# Fitting a nanobody to the CBM3 domain of cellulosomal-scaffolding protein A

A site built from strands and loops, with aromatic rings scattered among polar and charged groups, poses a double problem: a binder must cover the nonpolar surfaces while replacing the hydrogen bonds that buried polar groups lose with water. Here the target was the CBM3 domain of cellulosomal-scaffolding protein A from Acetivibrio thermocellus, and the binder was a nanobody. All structures and binding effects below were computed, not measured.

Target sequence: VSGNLKVEFYNSNPSDTTNSINPQFKVTNTGSSAIDLSKLTLRYYYTVDGQKDQTFWCDHAAIIGSNGSYNGITSNVKGTFVKMSSSTNNADTYLEISFTGGTLEPGAHVQIQGRFAKNDWSNYTQSNDYSFKSASQFVEWDQVTAYLNGVLVWGKEPG

Starting nanobody: QLQLVESGGGLVQPGGSLRLSCEASGFTLRIYNVGWYRQAPGKQRELVAFIFIGGDAYYADSVKGRFTISRDNAKNTVYLQMNSLRPEDTAIYYCAAFGGRGRDPDTYWGKGTPVTVSS

Predicted structure:
């Protein structure tokens, strides 16, 4: 784990079988330099359980400054689905969350409320997915990953 | 019918207190981030307080130390406790929920509850 970021995470939908997956991220800048969010990406690893087109929604996102400032950035958050070239028993796909802009000052955090589904609303089985973490609050979780300029700075990739 | 209903507004003297409630019908607030917003006549709507799904709370500078947002998932309700009220807190207060499950709409807004602080 780098000294620049801390990633906390949970799934707010704990159901084993579900038509939507709800990853929640909290990323804190623990370093001394500002982070350009356009350089940050986050990944959630899962099995798609039947190949279908998928849609990501950012239901809410905000930068919270160390001074308590609030900056809503929901429209800046994008998601892309990527089929893994080398799948594992618990991951064949990842959601990659990216940002079109924003600055994360030292001590600030960004919170992202995500949700995704298959376009036909067929079910996932999520309880064995690599990144799945059912909790009622943010916890440090190293089975999601974060990258700055494509360099891994948090977490452990599957496999 | 899916809706948010605010209640608890009214007329109060400076220094008084009110507790606003935001209750959801037809959907579960537990999986939503929830914010209280206010709009005074002739002004833009502003965020007052925000509570994330995990319970972290955030407040506008103008209300820190006076207002408290809280969540009661068993009652499907989010509260705004407003203490030490000032005339500048006069506004219509709106509750908004962000998020969803499956096919449900992403965002809900209440119709507002007016708060007047005057002697």
């Amino acid at each position: 784990v780098s000294g620049n970021l801390k990633v906390e995470f949970y799934n707010s939908n704990p159901s084993d079988t579900t038509n939507s997956i709800n990853p929640q991220f909290k990323v804190t800048n623990t370093g001394s330099s500002a982070i350009d969010l356009s350089k940050l990406t986050l990944r959630y690893y899962y099995t798609v359980d039947g190949q279908k087109d998928q849609t990501f929604w950012c239901d809410h996102a905000a930068i919270i400054g160390s001074n308590g400032s609030y900056n809503g950035i929901t429209s800046n958050v994008k998601g892309t689905f990527v089929k893994m070239s080398s799948s594992t028993n618990n991951a064949d796909t990842y959601l990659e969350i990216s940002f079109t802009g924003g600055t994360l000052e030292p001590g600030a955090h960004v919170q992202i409320q995500g949700r995704f589904a298959k376009n036909d609303w067929s079910n996932y089985t999520q309880s064995n997915d690599y990144s799945f973490k059912s909790a009622s609050q943010f916890v440090e979780w190293d089975q999601v990953t974060a990258y700055l300029n494509g360099v891994l700075v948090w977490g452990k990739e599957p496999g | 019918q899916l809706q948010l209903v605010e209640s608890g507004g009214g007329l109060v003297q400076p220094g008084g207190s009110l507790r606003l409630s935001c209750e959801a019908s037809g959907f579960t607030l537990r999986i939503y981030n929830v914010g209280w917003y206010r709009q005074a006549p002739g002004k833009q709507r502003e965020l007052v307080a925000f509570i994330f799904i995990g319970g972290d709370a955030y407040y506008a500078d103008s209300v820190k130390g006076r207002f408290t947002i809280s969540r009661d998932n068993a009652k499907n309700t989010v509260y705004l406790q407003m203490n030490s009220l000032r005339p500048e807190d006069t506004a219509i207060y709106y509750c908004a929920a962000f998020g969803g499950r499956g096919r449900d709409p992403d965002t809900y807004w209440g119709k507002g509850t007016p708060v007047t602080v005057s002697s």

Numbering runs sequentially along each chain and follows no antibody scheme. Each mutant was made from, and compared with, the current lead. At first this was the starting nanobody, which could not be placed reliably on the target.

Mutant 1. I53L+F98W+R103P seemed, in the prediction, to hurt binding. The replacements shifted a side-chain branch in CDR2, and enlarged a ring and introduced proline in CDR3. Neither design had a dependable bound structure, so no contact explained the loss, and no single replacement could be blamed.

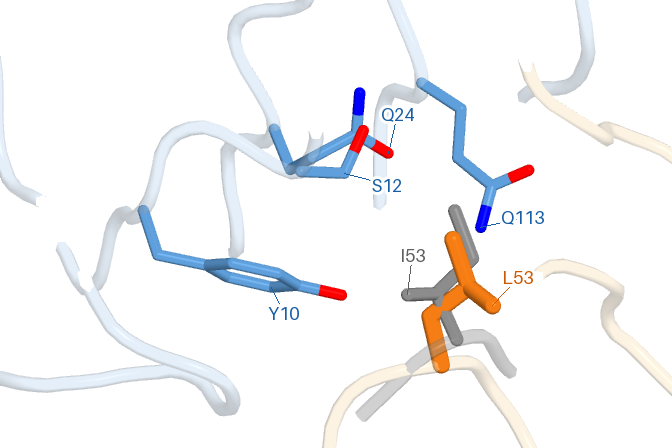
Binder replacement I53L, with the old side chain gray, the new one orange, and target Y10, S12, Q24 and Q113 blue. Each close-up shows one of several predicted models, with close polar atoms joined by dashes; a bond that most other predictions lack is treated as absent in the text.

Mutant 2. R103P alone was predicted to keep about the affinity of the current lead. Trading a flexible, positive arginine for rigid proline in CDR3 left the placement unresolved, and the replacement was not kept.

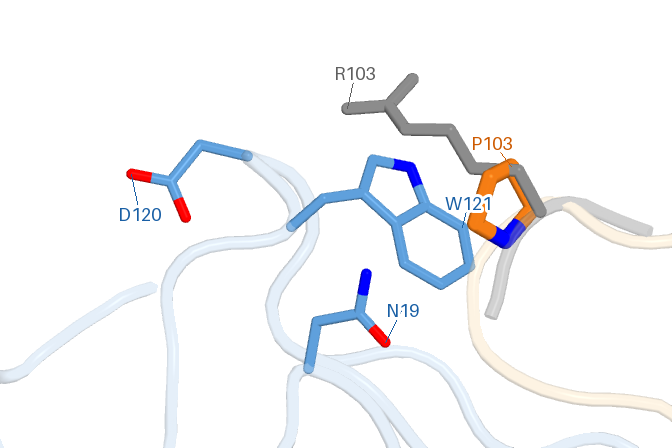
R103P with target N19, D120 and W121.

Mutant 3. All told, Y58Q bound more weakly in the model. This CDR2 replacement exchanged a broad aromatic face for a flexible amide. It may have removed useful packing surface, but there were no trustworthy contacts to confirm that.

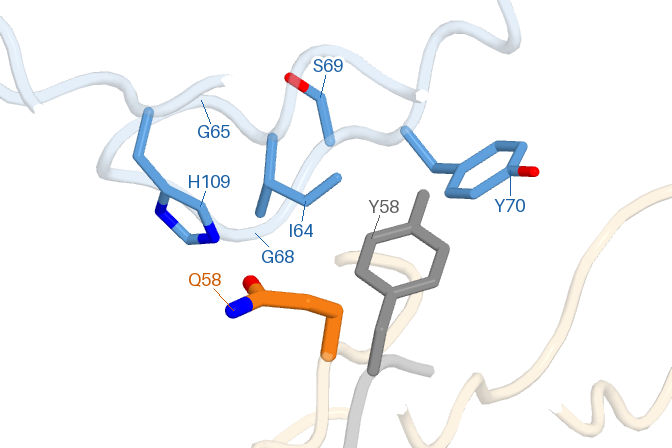
Y58Q with target I64, S69, Y70 and H109.

Mutant 4. F52Q appeared to harm predicted binding. Another CDR2 ring became glutamine, which is costly to bury without hydrogen-bond partners. Whether that cost applied here was unclear, since the binding geometry remained uncertain.

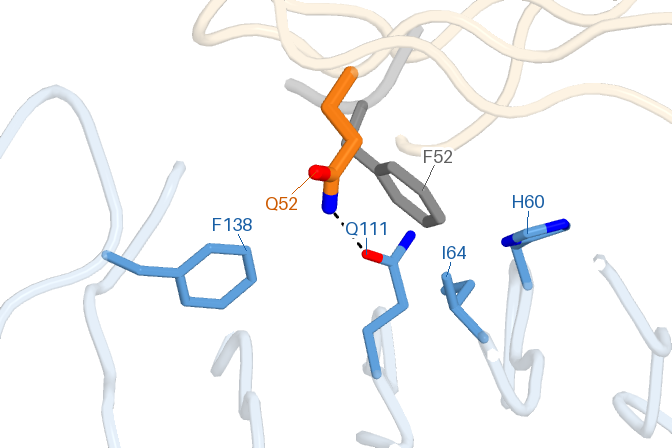
F52Q with target H60, I64, Q111 and F138.

Mutant 5. I53F was expected to lose affinity for the target. It put a larger, flat ring in place of branched isoleucine in CDR2. No reliable interface emerged to account for the decline.

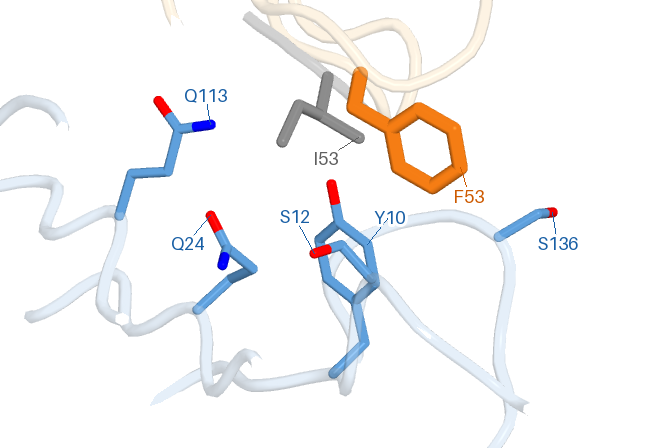
I53F with target Y10, S12, Q24 and Q113.

Mutant 6. On balance, F52Y was modelled as a weaker binder. Tyrosine kept the ring and added only a hydroxyl. Together with F52Q, this hinted that position 52 disfavored polarity, although no firm contacts supported the inference. The starting nanobody remained the current lead.

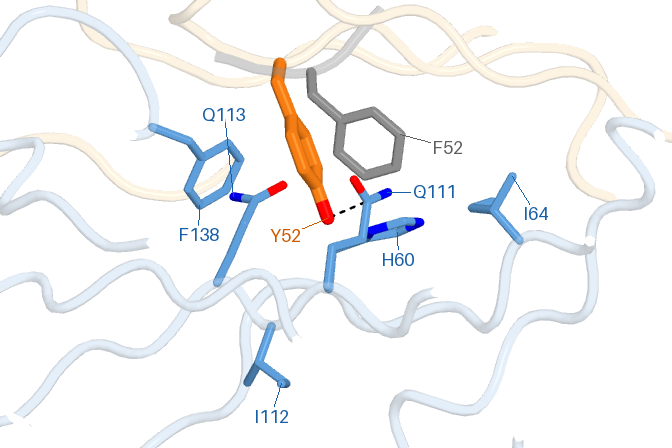
F52Y with target H60, I64, Q111 and Q113.

Mutant 7. F52L+F98W+D104I seemed to help predicted binding and became the current lead. The nanobody now took up a well-defined position. In CDR2, L52 lay against target H60 and Q111. In CDR3, W98 only grazed target D59 and H60, and I104 made no persistent contact. Leucine may have offered a better-fitting nonpolar shape, but the three replacements arrived together and none could be credited alone.

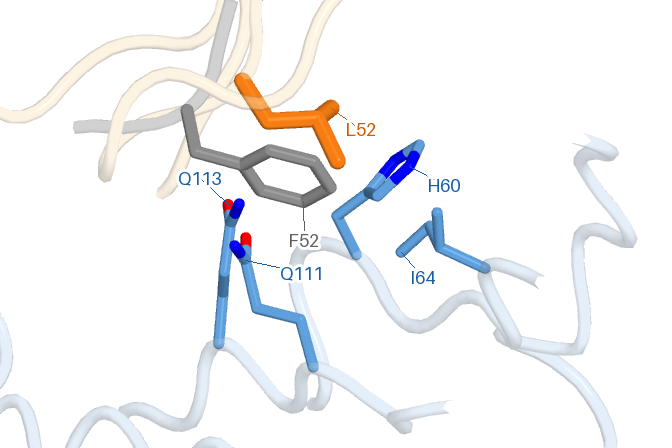
F52L with target H60, I64, Q111 and Q113.

Mutant 8. G100R was predicted to lose a great deal of affinity. The backbone of G100, in CDR3, had hydrogen-bonded to target N22; with arginine there, the nanobody's placement became uncertain. Glycine fits tight spaces and allows unusual backbone angles, and the loop may have needed either property.

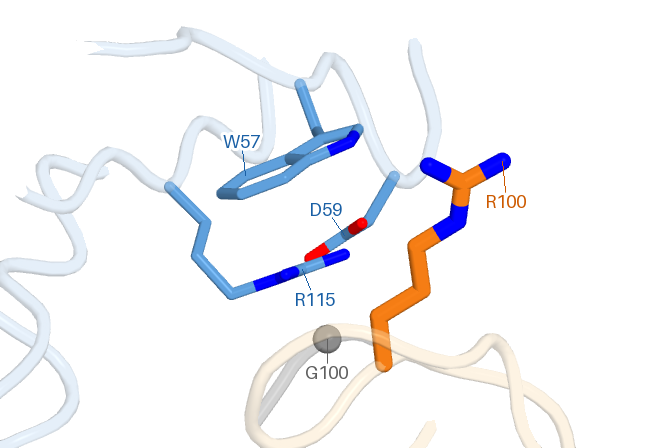
G100R with target W57, D59 and R115.

Mutant 9. Taken together, L52S+Y58D+R103F bound far more weakly in the model. In the current lead, binder L52 had rested on target H60 and Q111, binder Y58 on target Y70, and binder R103 on target W121. The mutant had no convincing bound arrangement. Serine and aspartate probably stripped packing surface from CDR2, though their effects could not be separated from that of R103F.

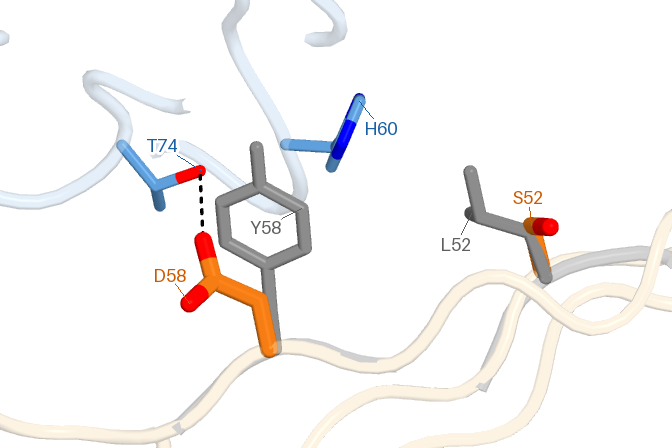
Y58D and L52S with target H60 and T74, the old binder superimposed on the new pose.

Mutant 10. R103F by itself looked harmful to predicted binding. Arginine had lain against target W121, whereas phenylalanine left the complex poorly defined. A neighboring tryptophan was evidently not enough to make an aromatic side chain suitable. The loss was smaller than in mutant 9, suggesting that the CDR2 pair had added damage there.

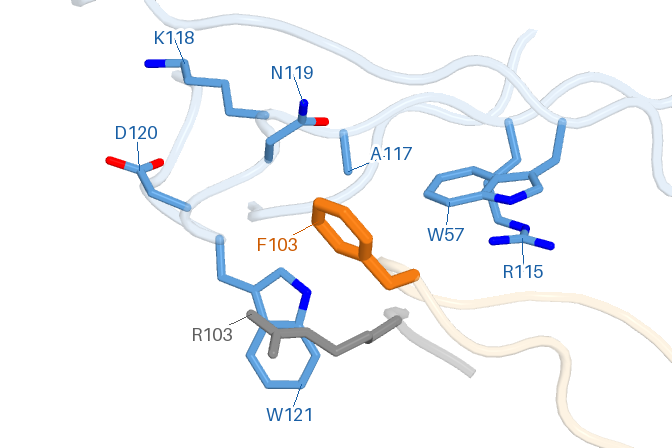
R103F with target W57, R115, A117 and W121.

Mutant 11. R103P was predicted to gain a great deal of affinity and became the current lead. Where arginine had contacted target W121, proline nestled against both N19 and W121, and its backbone hydrogen-bonded to target W57. Other contacts appeared too: binder F50 met target H60, the backbone of binder G99 bonded to target R115, and binder P105 settled against target W57. Proline restricts the backbone and may have held CDR3 in a shape suited to this surface. It had made little difference in mutant 2, so its benefit apparently depended on one or more replacements from mutant 7.

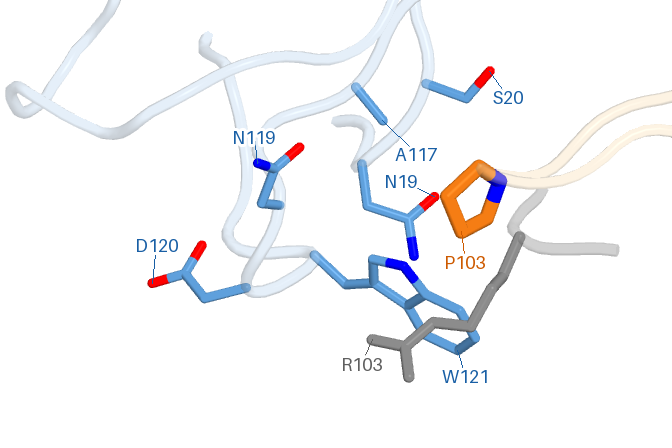
R103P with target N19, S20, A117 and W121.

Mutant 12. Overall, I104Y bound about as well as the current lead in the prediction and was not kept. Isoleucine had only brushed target R115 and W121, while tyrosine pressed against target W57 and W121. However, the backbone hydrogen bond from binder P103 to target W57 disappeared, plausibly cancelling the benefit of the added packing.

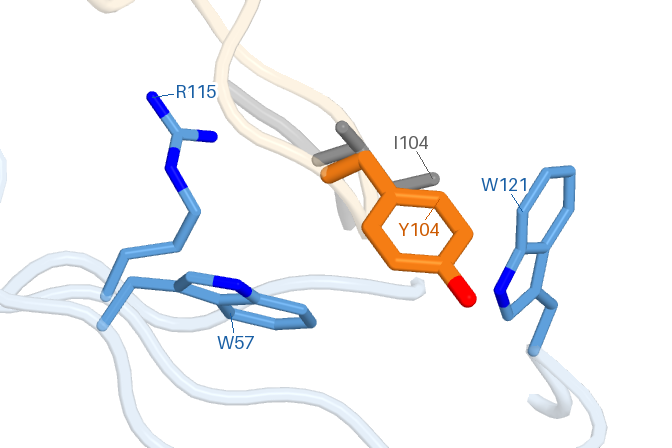
I104Y with target W57, R115 and W121.

Mutant 13. P103H appeared to damage modelled binding severely. Proline had contacted target N19 and W121 and bonded through its backbone to target W57; the histidine mutant could not be positioned with confidence. Like arginine and phenylalanine, histidine lacks proline's backbone constraint, which supported the idea that loop shape mattered here.

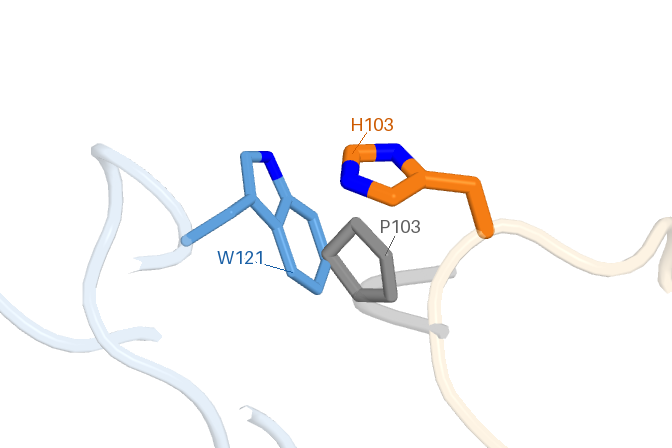
P103H with target W121, the old binder superimposed on the new pose.

Mutant 14. I53F was expected to gain affinity and became the current lead. Isoleucine had contacted target Q113; phenylalanine kept that contact and also reached target S12 and Q24. Its broad face probably covered these polar side chains more fully. The same replacement had been unfavorable in mutant 5, suggesting that the ring helped only once the surrounding interface was established.

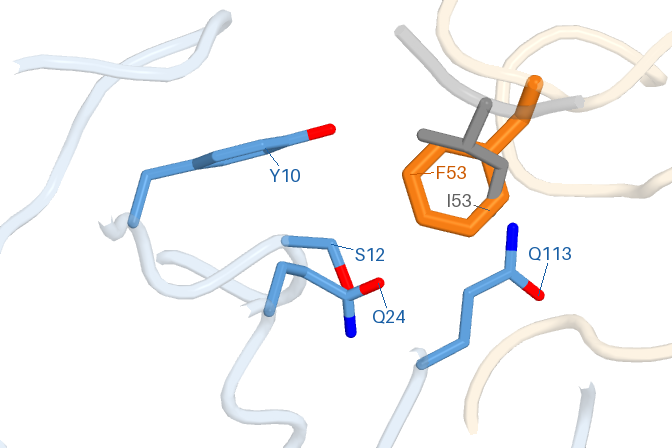
I53F with target Y10, S12, Q24 and Q113.

The best design overall carried F52L+I53F+F98W+R103P+D104I. It had a confidently modelled interface and was predicted to bind far better than the starting nanobody.

Final nanobody: QLQLVESGGGLVQPGGSLRLSCEASGFTLRIYNVGWYRQAPGKQRELVAFILFGGDAYYADSVKGRFTISRDNAKNTVYLQMNSLRPEDTAIYYCAAWGGRGPIPDTYWGKGTPVTVSS

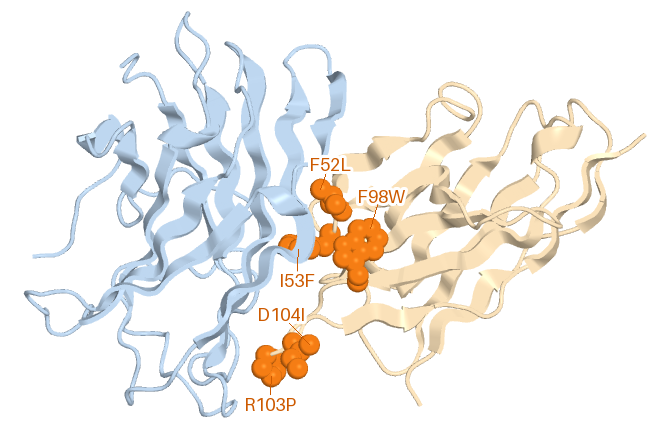
The whole final complex, with the target pale blue, the binder pale orange, and side chains that differ from the start as orange spheres.

Against this target, the predictions favored nonpolar and aromatic side chains in CDR2: binder F50 against target H60 and Y70, binder L52 against target H60, binder F53 across target S12, Q24 and Q113, and binder Y58 against target I64 and Y70. From CDR1, N33 added a hydrogen bond to target Q113.

In CDR3, they favored a glycine-rich stretch followed by compact nonpolar residues. The backbones of binder G99, G100 and G102 hydrogen-bonded to target R115, with G102 also reaching target S20. Binder W98 and R101 bonded to the target backbone at D59 and S12, respectively. Binder P103, I104 and P105 together covered target W57 and W121, and proline at 103 had the strongest individual support.

The predictions argued against polar replacements at binder position 52, loss of the ring at 58, arginine at 100, and phenylalanine or histidine at 103, while tyrosine at 104 brought no net gain. They favored P103 and F53 only in a nanobody that already sat in a defined position on the target.